# Substitutions in a nanobody against a putative gamma-glutamylcyclotransferase

The starting design is a 115-residue nanobody (VHH), modeled against the strands and neighboring loops of a putative gamma-glutamylcyclotransferase from leotiomyceta. All structures and binding effects here are computed, and none has been checked by experiment.

Target: MSVSSSSLSPPPPPPPPPPEDLQSKISPFVLKMRSAPPQTGLYFFYGTLMDPKILADILDLDHEPKLRPAKVVGYACKLWGQYPAMVDGPQDATVEGAVYNVQTVKDGEKLAAYETNHYQTKACLIEYMDSQEPVDDLGHTFMFVGDSRDLTEGTFNLQTWLERMGRQKNTKH

Starting nanobody: QLQLVESGGGLVQAGGSMRLSCAASRNDDIVRVGWHRQAPGKQRELVAKIIGQLIKYADSVKGRFTISRDNTKNTVYLQMNSLKVEDTAVYYCAAVVLSEFRLYWGQGTQVTVSS

Here is the predicted structure of the unmutated complex.
């Protein structure tokens, strides 16, 4: 997201706004080494992709997808600008989010492009919070792999983020 | 490859107690351990699990069963108290190794609760 209309100047590079242009400084060598091929299966989202409308737009779905509420254990969530950045954490730390089952490699590619090269797909154990079977499963998530010096402490709140984006857009067409 | 070996099953009277053990060939790669059970004619269901320090039980066993882990012995225990006939099942130890993206199962141990 571009900085809000306020003139505040954050120390790290601004994080990528959803579906907007991203200033990437990653060399071809780093980009080639950074990623594995996108995978299908369960994906744990803890940021903007938890919003069914954003997820539908990114995947070109004609309906809002259903996501299951979930958490992951052993991870901590920090901030990269206005976006959440999941990193390894203490053994009992948790990050809450939601899970979507990615059906095609193409959809996995769309998600990876949206998250950019500052995040990398990693395996994770998903713990569901909706009291439905299965109660846990193996899946994937987007771990922050950028410069840890760009991270700050804080909490990401999706509703607050969505309201800020609505105010910034100030559009009703 | 991870190996899981259960022990401690057998016959017990209703109201009695029993402790199951699951010996694992290693413990450094295991992010989740648990016990599941399968009664005749039913689907396998979770009984109890440990993820990090998080412990979760099936509603049907809360207050009666306790899962614990001894990392020095690479062993997971299930202490079962106040046993009911409905607890009769084959009990399976299960473990998730994240680096292998794989769920491992033991061979199972029979628990039979007689009235």
């Amino acid at each position: 997201m571009s900085v809000s209309s306020s003139s505040l100047s954050p120390p790290p590079p601004p994080p990528p706004p959803p579906p907007e242009d991203l200033q990437s400084k990653i060399s071809p060598f780093v980009l080639k080494m950074r990623s594995a091929p996108p995978q299908t299966g369960l994906y744990f989202f803890y940021g903007t992709l938890m919003d069914p409308k954003i997820l539908a737009d990114i995947l070109d779905l004609d309906h809002e997808p259903k996501l299951r509420p979930a958490k992951v254990v052993g991870y901590a969530c920090k901030l990269w600008g206005q976006y959440p950045a999941m990193v390894d954490g203490p053994q009992d730390a948790t990050v809450e989010g939601a899970v979507y089952n990615v059906q095609t490699v193409k959809d996995g590619e769309k998600l990876a492009a949206y998250e950019t090269n500052h995040y990398q797909t990693k395996a994770c154990l998903i713990e569901y919070m909706d009291s439905q079977e299965p109660v846990d499963d193996l899946g994937h998530t987007f771990m922050f792999v950028g410069d840890s010096r760009d991270l700050t402490e804080g909490t990401f709140n999706l509703q607050t983020w969505l309201e800020r984006m609505g105010r910034q857009k100030n559009t009703k067409h | 490859q991870l190996q899981l070996v259960e022990s401690g099953g057998g016959l017990v009277q209703a109201g009695g107690s029993m402790r199951l053990s699951c010996a694992a060939s290693r413990n450094d790669d295991i992010v989740r351990v648990g016990w599941h059970r399968q009664a005749p004619g039913k689907q396998r269901e979770l009984v109890a699990k440990i993820i990090g320090q998080l412990i979760k039980y099936a509603d049907s066993v809360k207050g009666r069963f306790t899962i614990s882990r001894d990392n020095t012995k690479n062993t997971v225990y299930l202490q079962m108290n106040s046993l009911k006939v409905e607890d009769t099942a084959v009990y399976y130890c299960a473990a998730v190794v994240l680096s292998e993206f794989r769920l491992y199962w033991g061979q199972g141990t029979q628990v039979t609760v007689s009235s």

Numbering runs sequentially along each chain, not by an antibody scheme. In the binder's CDR1 loop, V31 and R32 rest on target L125, and R32 forms a salt bridge with target D136. In CDR2, I51 lies against target V73 and L125, K49 pairs with target E127 and D136, and K56 also pairs with E127. From CDR3, V96 meets target L138, L98 covers target A123 and C124, and F101 spreads over target A123, L138, G139 and H140.

Each mutant is built on and compared with the template, the best design so far.

## Q53→G

What happens when Q53→G removes a CDR2 side chain? The substitution is computed to be favorable. Glutamine only grazes target Q91 and D92, whereas glycine forms a backbone-to-backbone hydrogen bond with Q91, perhaps because a smaller residue lets the loops approach. This mutant becomes the template.

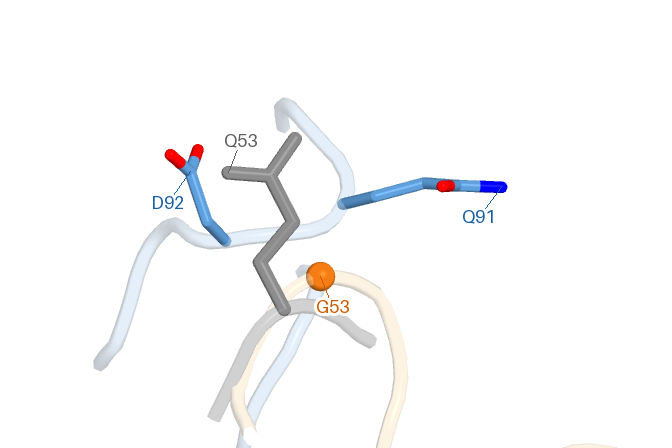
Q53→G beside target Q91 and D92, with the old side chain gray, the new residue orange and target residues blue. In every panel, a dashed line is a polar contact in that particular model; the discussion ignores those that don't recur across predictions.

## F101→L

Can leucine replace a CDR3 ring in F101→L? It is expected to hurt badly. Phenylalanine covers target A123, L138, G139 and H140, but the mutant cannot be placed reliably. Hydrophobicity alone seems insufficient here.

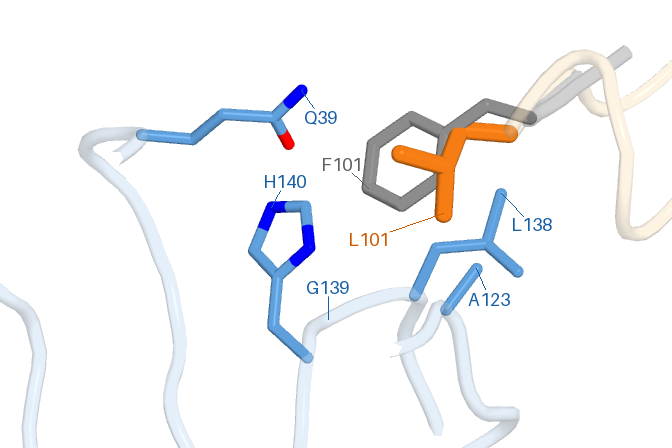
F101→L near target A123, L138, G139 and H140.

## L54→Y and F101→Y

What about tyrosines in CDR2 and CDR3, L54→Y and F101→Y? The pair is computed to be unfavorable. Y54 keeps leucine's contact with target V73 and adds T94. Y101 retains the ring's packing and hydrogen-bonds to target H140 and the L138 backbone. Meanwhile, binder G53 trades its bond to target Q91 for one to D92. Added contacts do not explain the decline, and neither substitution can be blamed alone.

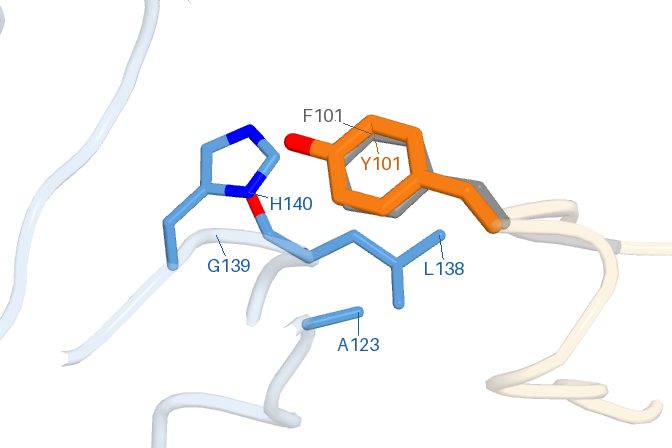
F101→Y near target A123, L138, G139 and H140.

## L98→Y and F101→L

Can L98→Y and F101→L move the aromatic ring along CDR3? The move is computed to be strongly unfavorable. The original packing around target A123, C124 and L138 gives way to an uncertain pose. Tyrosine does not rescue F101→L.

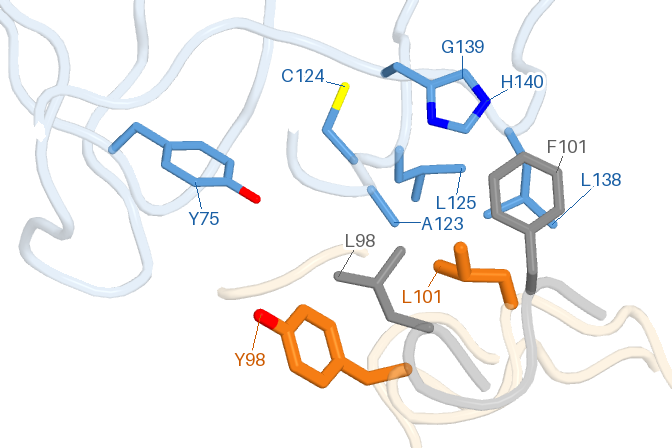
L98→Y and F101→L overlaid on the template's pose, near target A123, C124 and L138.

## R32→Y and L54→I

How do R32→Y in CDR1 and L54→I in CDR2 fare? They are expected to hurt greatly, and no dependable pose emerges. In the template, L54 touches target V73, while R32 rests on target L125 and pairs with D136. Tyrosine cannot supply that charge, a plausible cost.

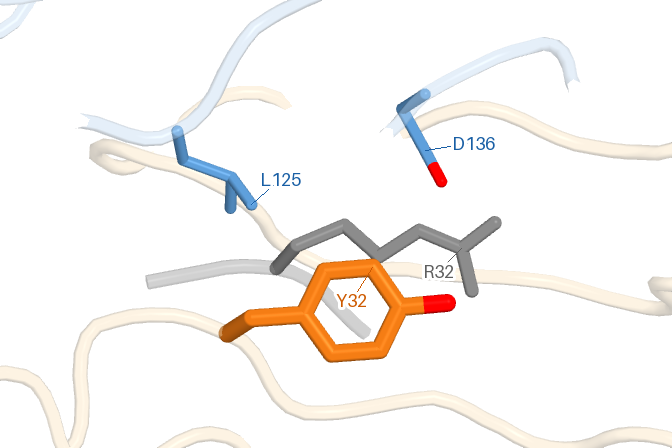
R32→Y beside target L125 and D136.

## G52→W and V96→D

What follows from G52→W in CDR2 with V96→D in CDR3? This mutant is computed to be highly unfavorable, its placement unresolved. Originally G52 skims target Q91 and V96 contacts target L138. Tryptophan might crowd the loop, or aspartate might bury a charge against leucine.

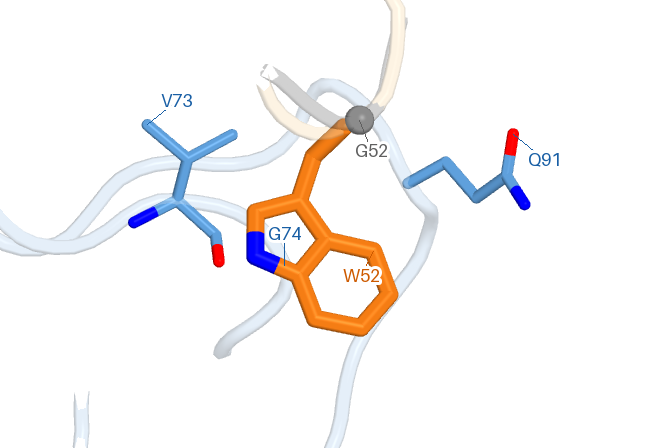
G52→W overlaid on the template's pose, near target V73, G74 and Q91.

## L98→Q

Does CDR3 accept a polar side chain through L98→Q? The substitution is expected to hurt severely. Leucine sits on target A123 and C124, while glutamine leaves the docking uncertain. An amide probably suits this nonpolar patch poorly.

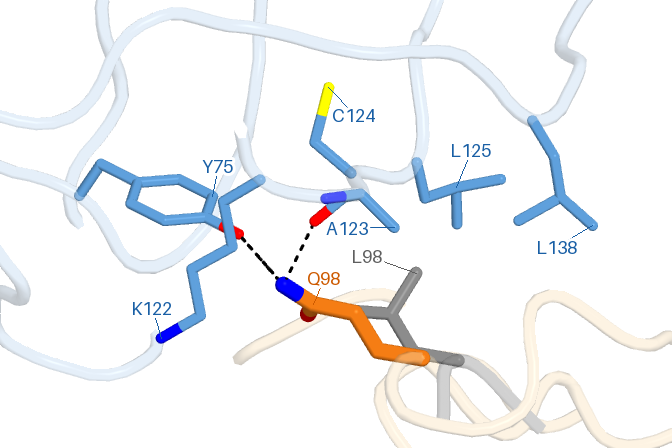
L98→Q near target Y75, A123, C124 and L125.

## R102→L

What if R102→L removes a CDR3 charge? The result is computed to be very unfavorable, with no trustworthy pose. Arginine only brushes target L138, so the contacts do not explain so large an effect.

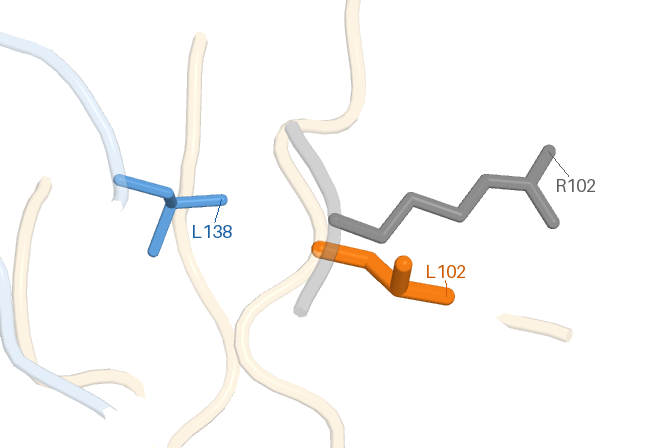
R102→L overlaid on the template's pose, beside target L138.

## L98→P and F101→I

Can other nonpolar shapes serve in CDR3, as with L98→P and F101→I? Together they are expected to hurt badly. The template's packing around target A123, C124 and H140 has no reliable counterpart in the mutant. Proline may distort the loop, and isoleucine lacks phenylalanine's flat face.

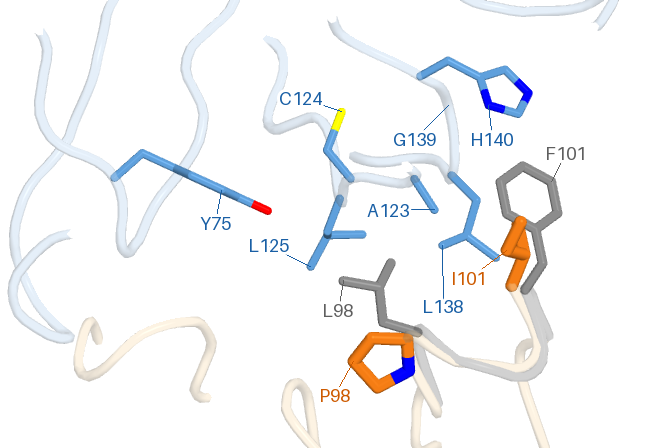
L98→P and F101→I overlaid on the template's pose, near target A123, C124 and H140.

## R32→Y and V96→I

What does R32→Y in CDR1 do alongside V96→I in CDR3? The combination is computed to be strongly unfavorable and has no settled pose. Losing arginine's salt bridge to target D136 is again a possible cause. The effect of extra bulk where V96 meets target L138 cannot be separated.

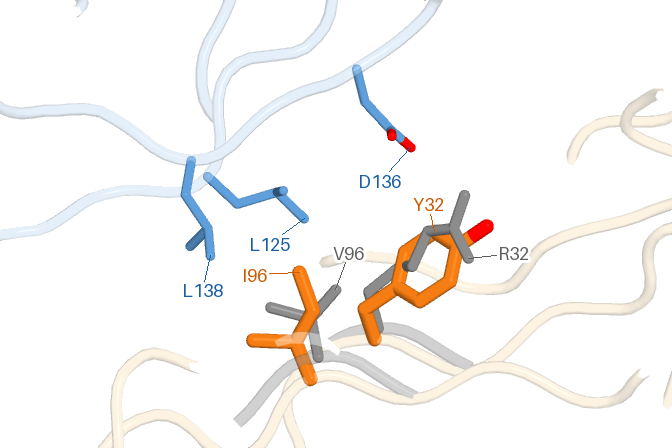
R32→Y and V96→I overlaid on the template's pose, near target L125, D136 and L138.

## R32→K and F101→W

What if R32→K and F101→W change shapes but keep charge and aromaticity? They are expected to hurt greatly, leaving the binder's position uncertain. Lysine could in principle still pair with target D136, while tryptophan may be too large for phenylalanine's place by target A123 and H140.

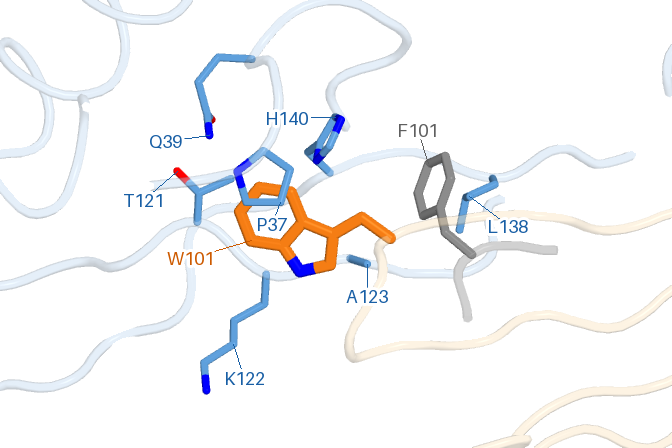
F101→W near target A123, L138 and H140.

## K56→Q and F101→Q

How do glutamines fare in CDR2 and CDR3, with K56→Q and F101→Q? The pair is computed to be highly unfavorable, without a credible pose. In this template, K56 lies near the like charge of target K71. Any relief from neutralizing it is probably outweighed by losing the ring against target L138 and its neighbors.

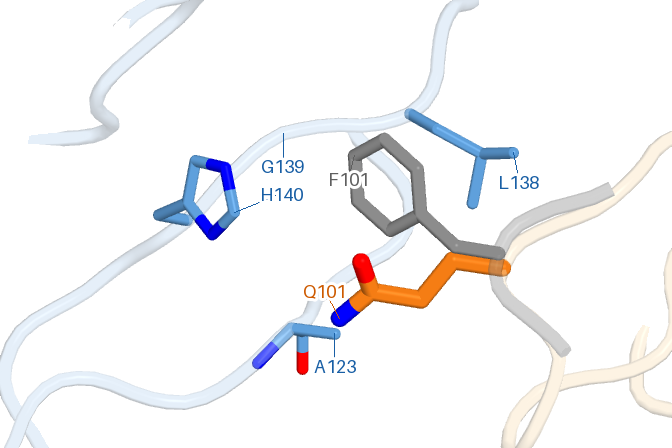
F101→Q overlaid on the template's pose, near target A123, L138, G139 and H140.

## R32→K and G52→H

And R32→K paired with G52→H in CDR2? This mutant is computed to be about neutral, so the template still carries only Q53→G. Lysine preserves arginine's contact with target L125 and salt bridge to D136. Histidine rests on target V73 and Q91, where glycine hardly reaches Q91. Lysine's apparent acceptability suggests that tryptophan is the main liability in the earlier pairing.

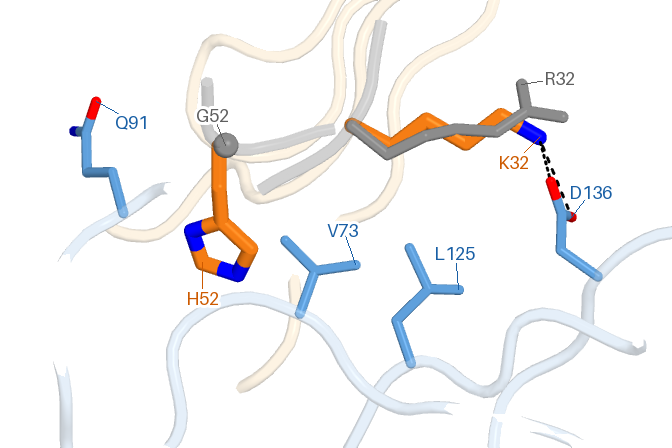
R32→K and G52→H near target V73, Q91, L125 and D136.

## I51→N and R102→K

What comes of I51→N in CDR2 with R102→K in CDR3? The pair is expected to help, and both enter the template. Asparagine gives up isoleucine's contact with target L125, keeps V73 and hydrogen-bonds to E127. Lysine, like arginine, stays positive and only grazes target L138. Binder K56 also no longer sits close to target K71. The hydrogen bond may contribute, but neither substitution is tested alone.

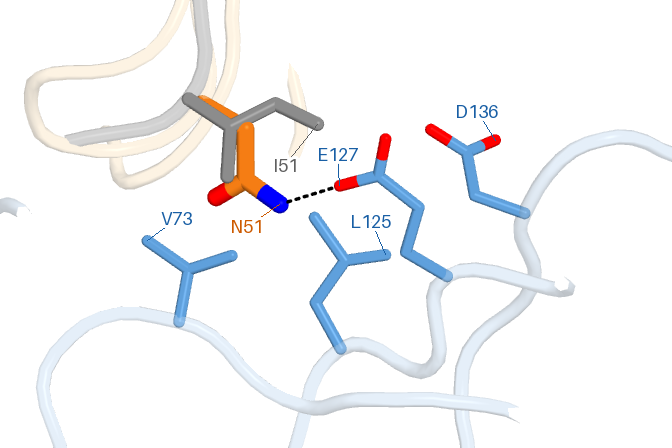
I51→N near target V73, L125, E127 and D136.

## L54→I

Does shifting a side-chain branch in CDR2, L54→I, matter? It is expected neither to help nor to hurt, and the template keeps leucine. Both isomers lie against target V73 and D92. This points toward R32→Y as the trouble in their earlier combination, although the template has since changed.

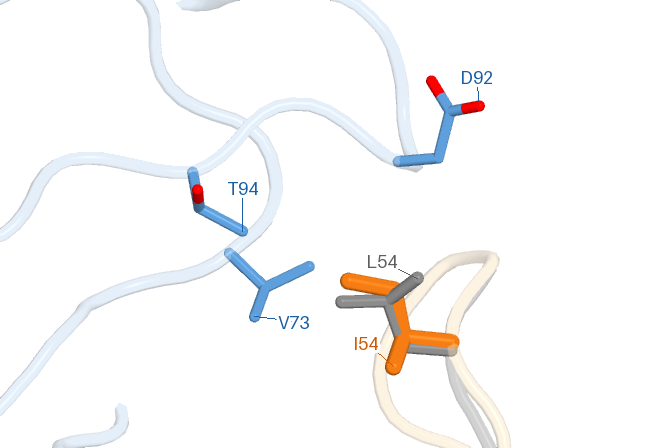
L54→I near target V73, D92 and T94.

## K49→N

Can a neutral amide serve in CDR2 through K49→N? The substitution is computed to be unfavorable and is not kept. Lysine forms salt bridges with target E127 and D136, whereas asparagine makes no consistent contact, presumably lacking both the reach and the charge.

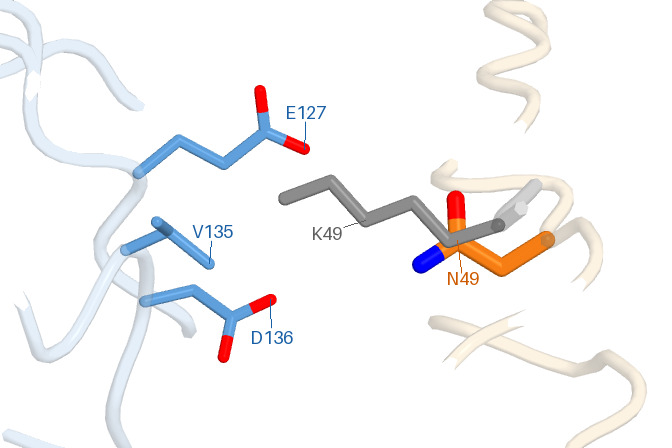
K49→N near target E127, V135 and D136.

## G53→A and L103→Y

What do G53→A in CDR2 and L103→Y in CDR3 do together? They are computed to be favorable, and both are kept. Alanine retains glycine's backbone bond to target Q91 and adds packing against Q91 and D92. Where leucine scarcely reaches target L138, tyrosine rests on D137 and L138, hydrogen-bonding to the D136 side chain and the backbone of D136 and D137. Either substitution, or both, could supply the gain.

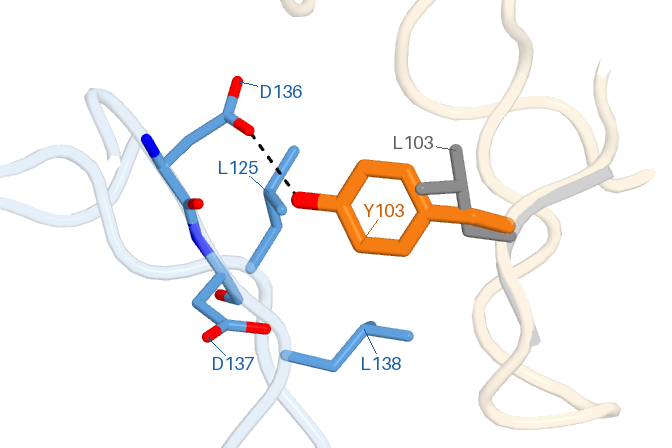
L103→Y near target L125, D136, D137 and L138.

## I51→N, Q53→A, R102→K and L103→Y together

The best design overall carries these four substitutions. It is computed to be far more favorable than the start, and its interface is predicted with confidence.

Final nanobody: QLQLVESGGGLVQAGGSMRLSCAASRNDDIVRVGWHRQAPGKQRELVAKINGALIKYADSVKGRFTISRDNTKNTVYLQMNSLKVEDTAVYYCAAVVLSEFKYYWGQGTQVTVSS

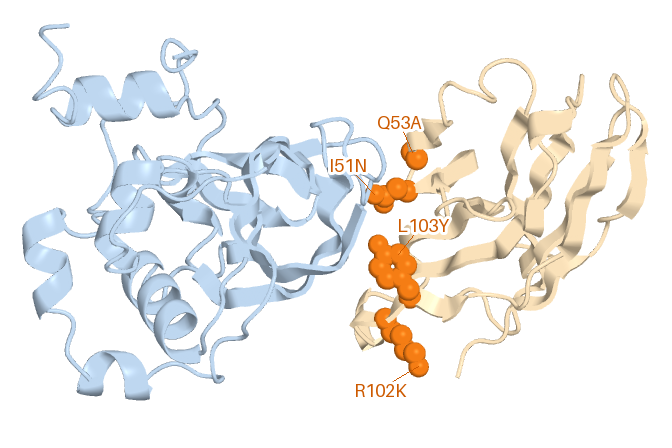
The final complex, with the target pale blue, the binder pale orange and side chains that differ from the start as orange spheres.

What, then, does this target want from a binder? The predictions favor nonpolar packing over target A123, C124, L125 and L138, supplied by binder V96, L98 and especially the ring of F101. Beside that patch, they favor positive side chains facing target D136 and E127: lysine at binder position 49, and arginine or apparently lysine at 32.

Around this core, the favored binder has a small residue at 53 for backbone bonding to target Q91, and leucine or isoleucine at 54 against target V73. Binder N51 and Y103 add hydrogen bonds to the target's acidic residues, though each is supported only as part of a pair.

The predictions argue against replacing binder F101 with an aliphatic side chain, making position 98 polar, or removing the charge at 32 or 49. They also favor keeping position 102 positive, even though it makes little direct contact.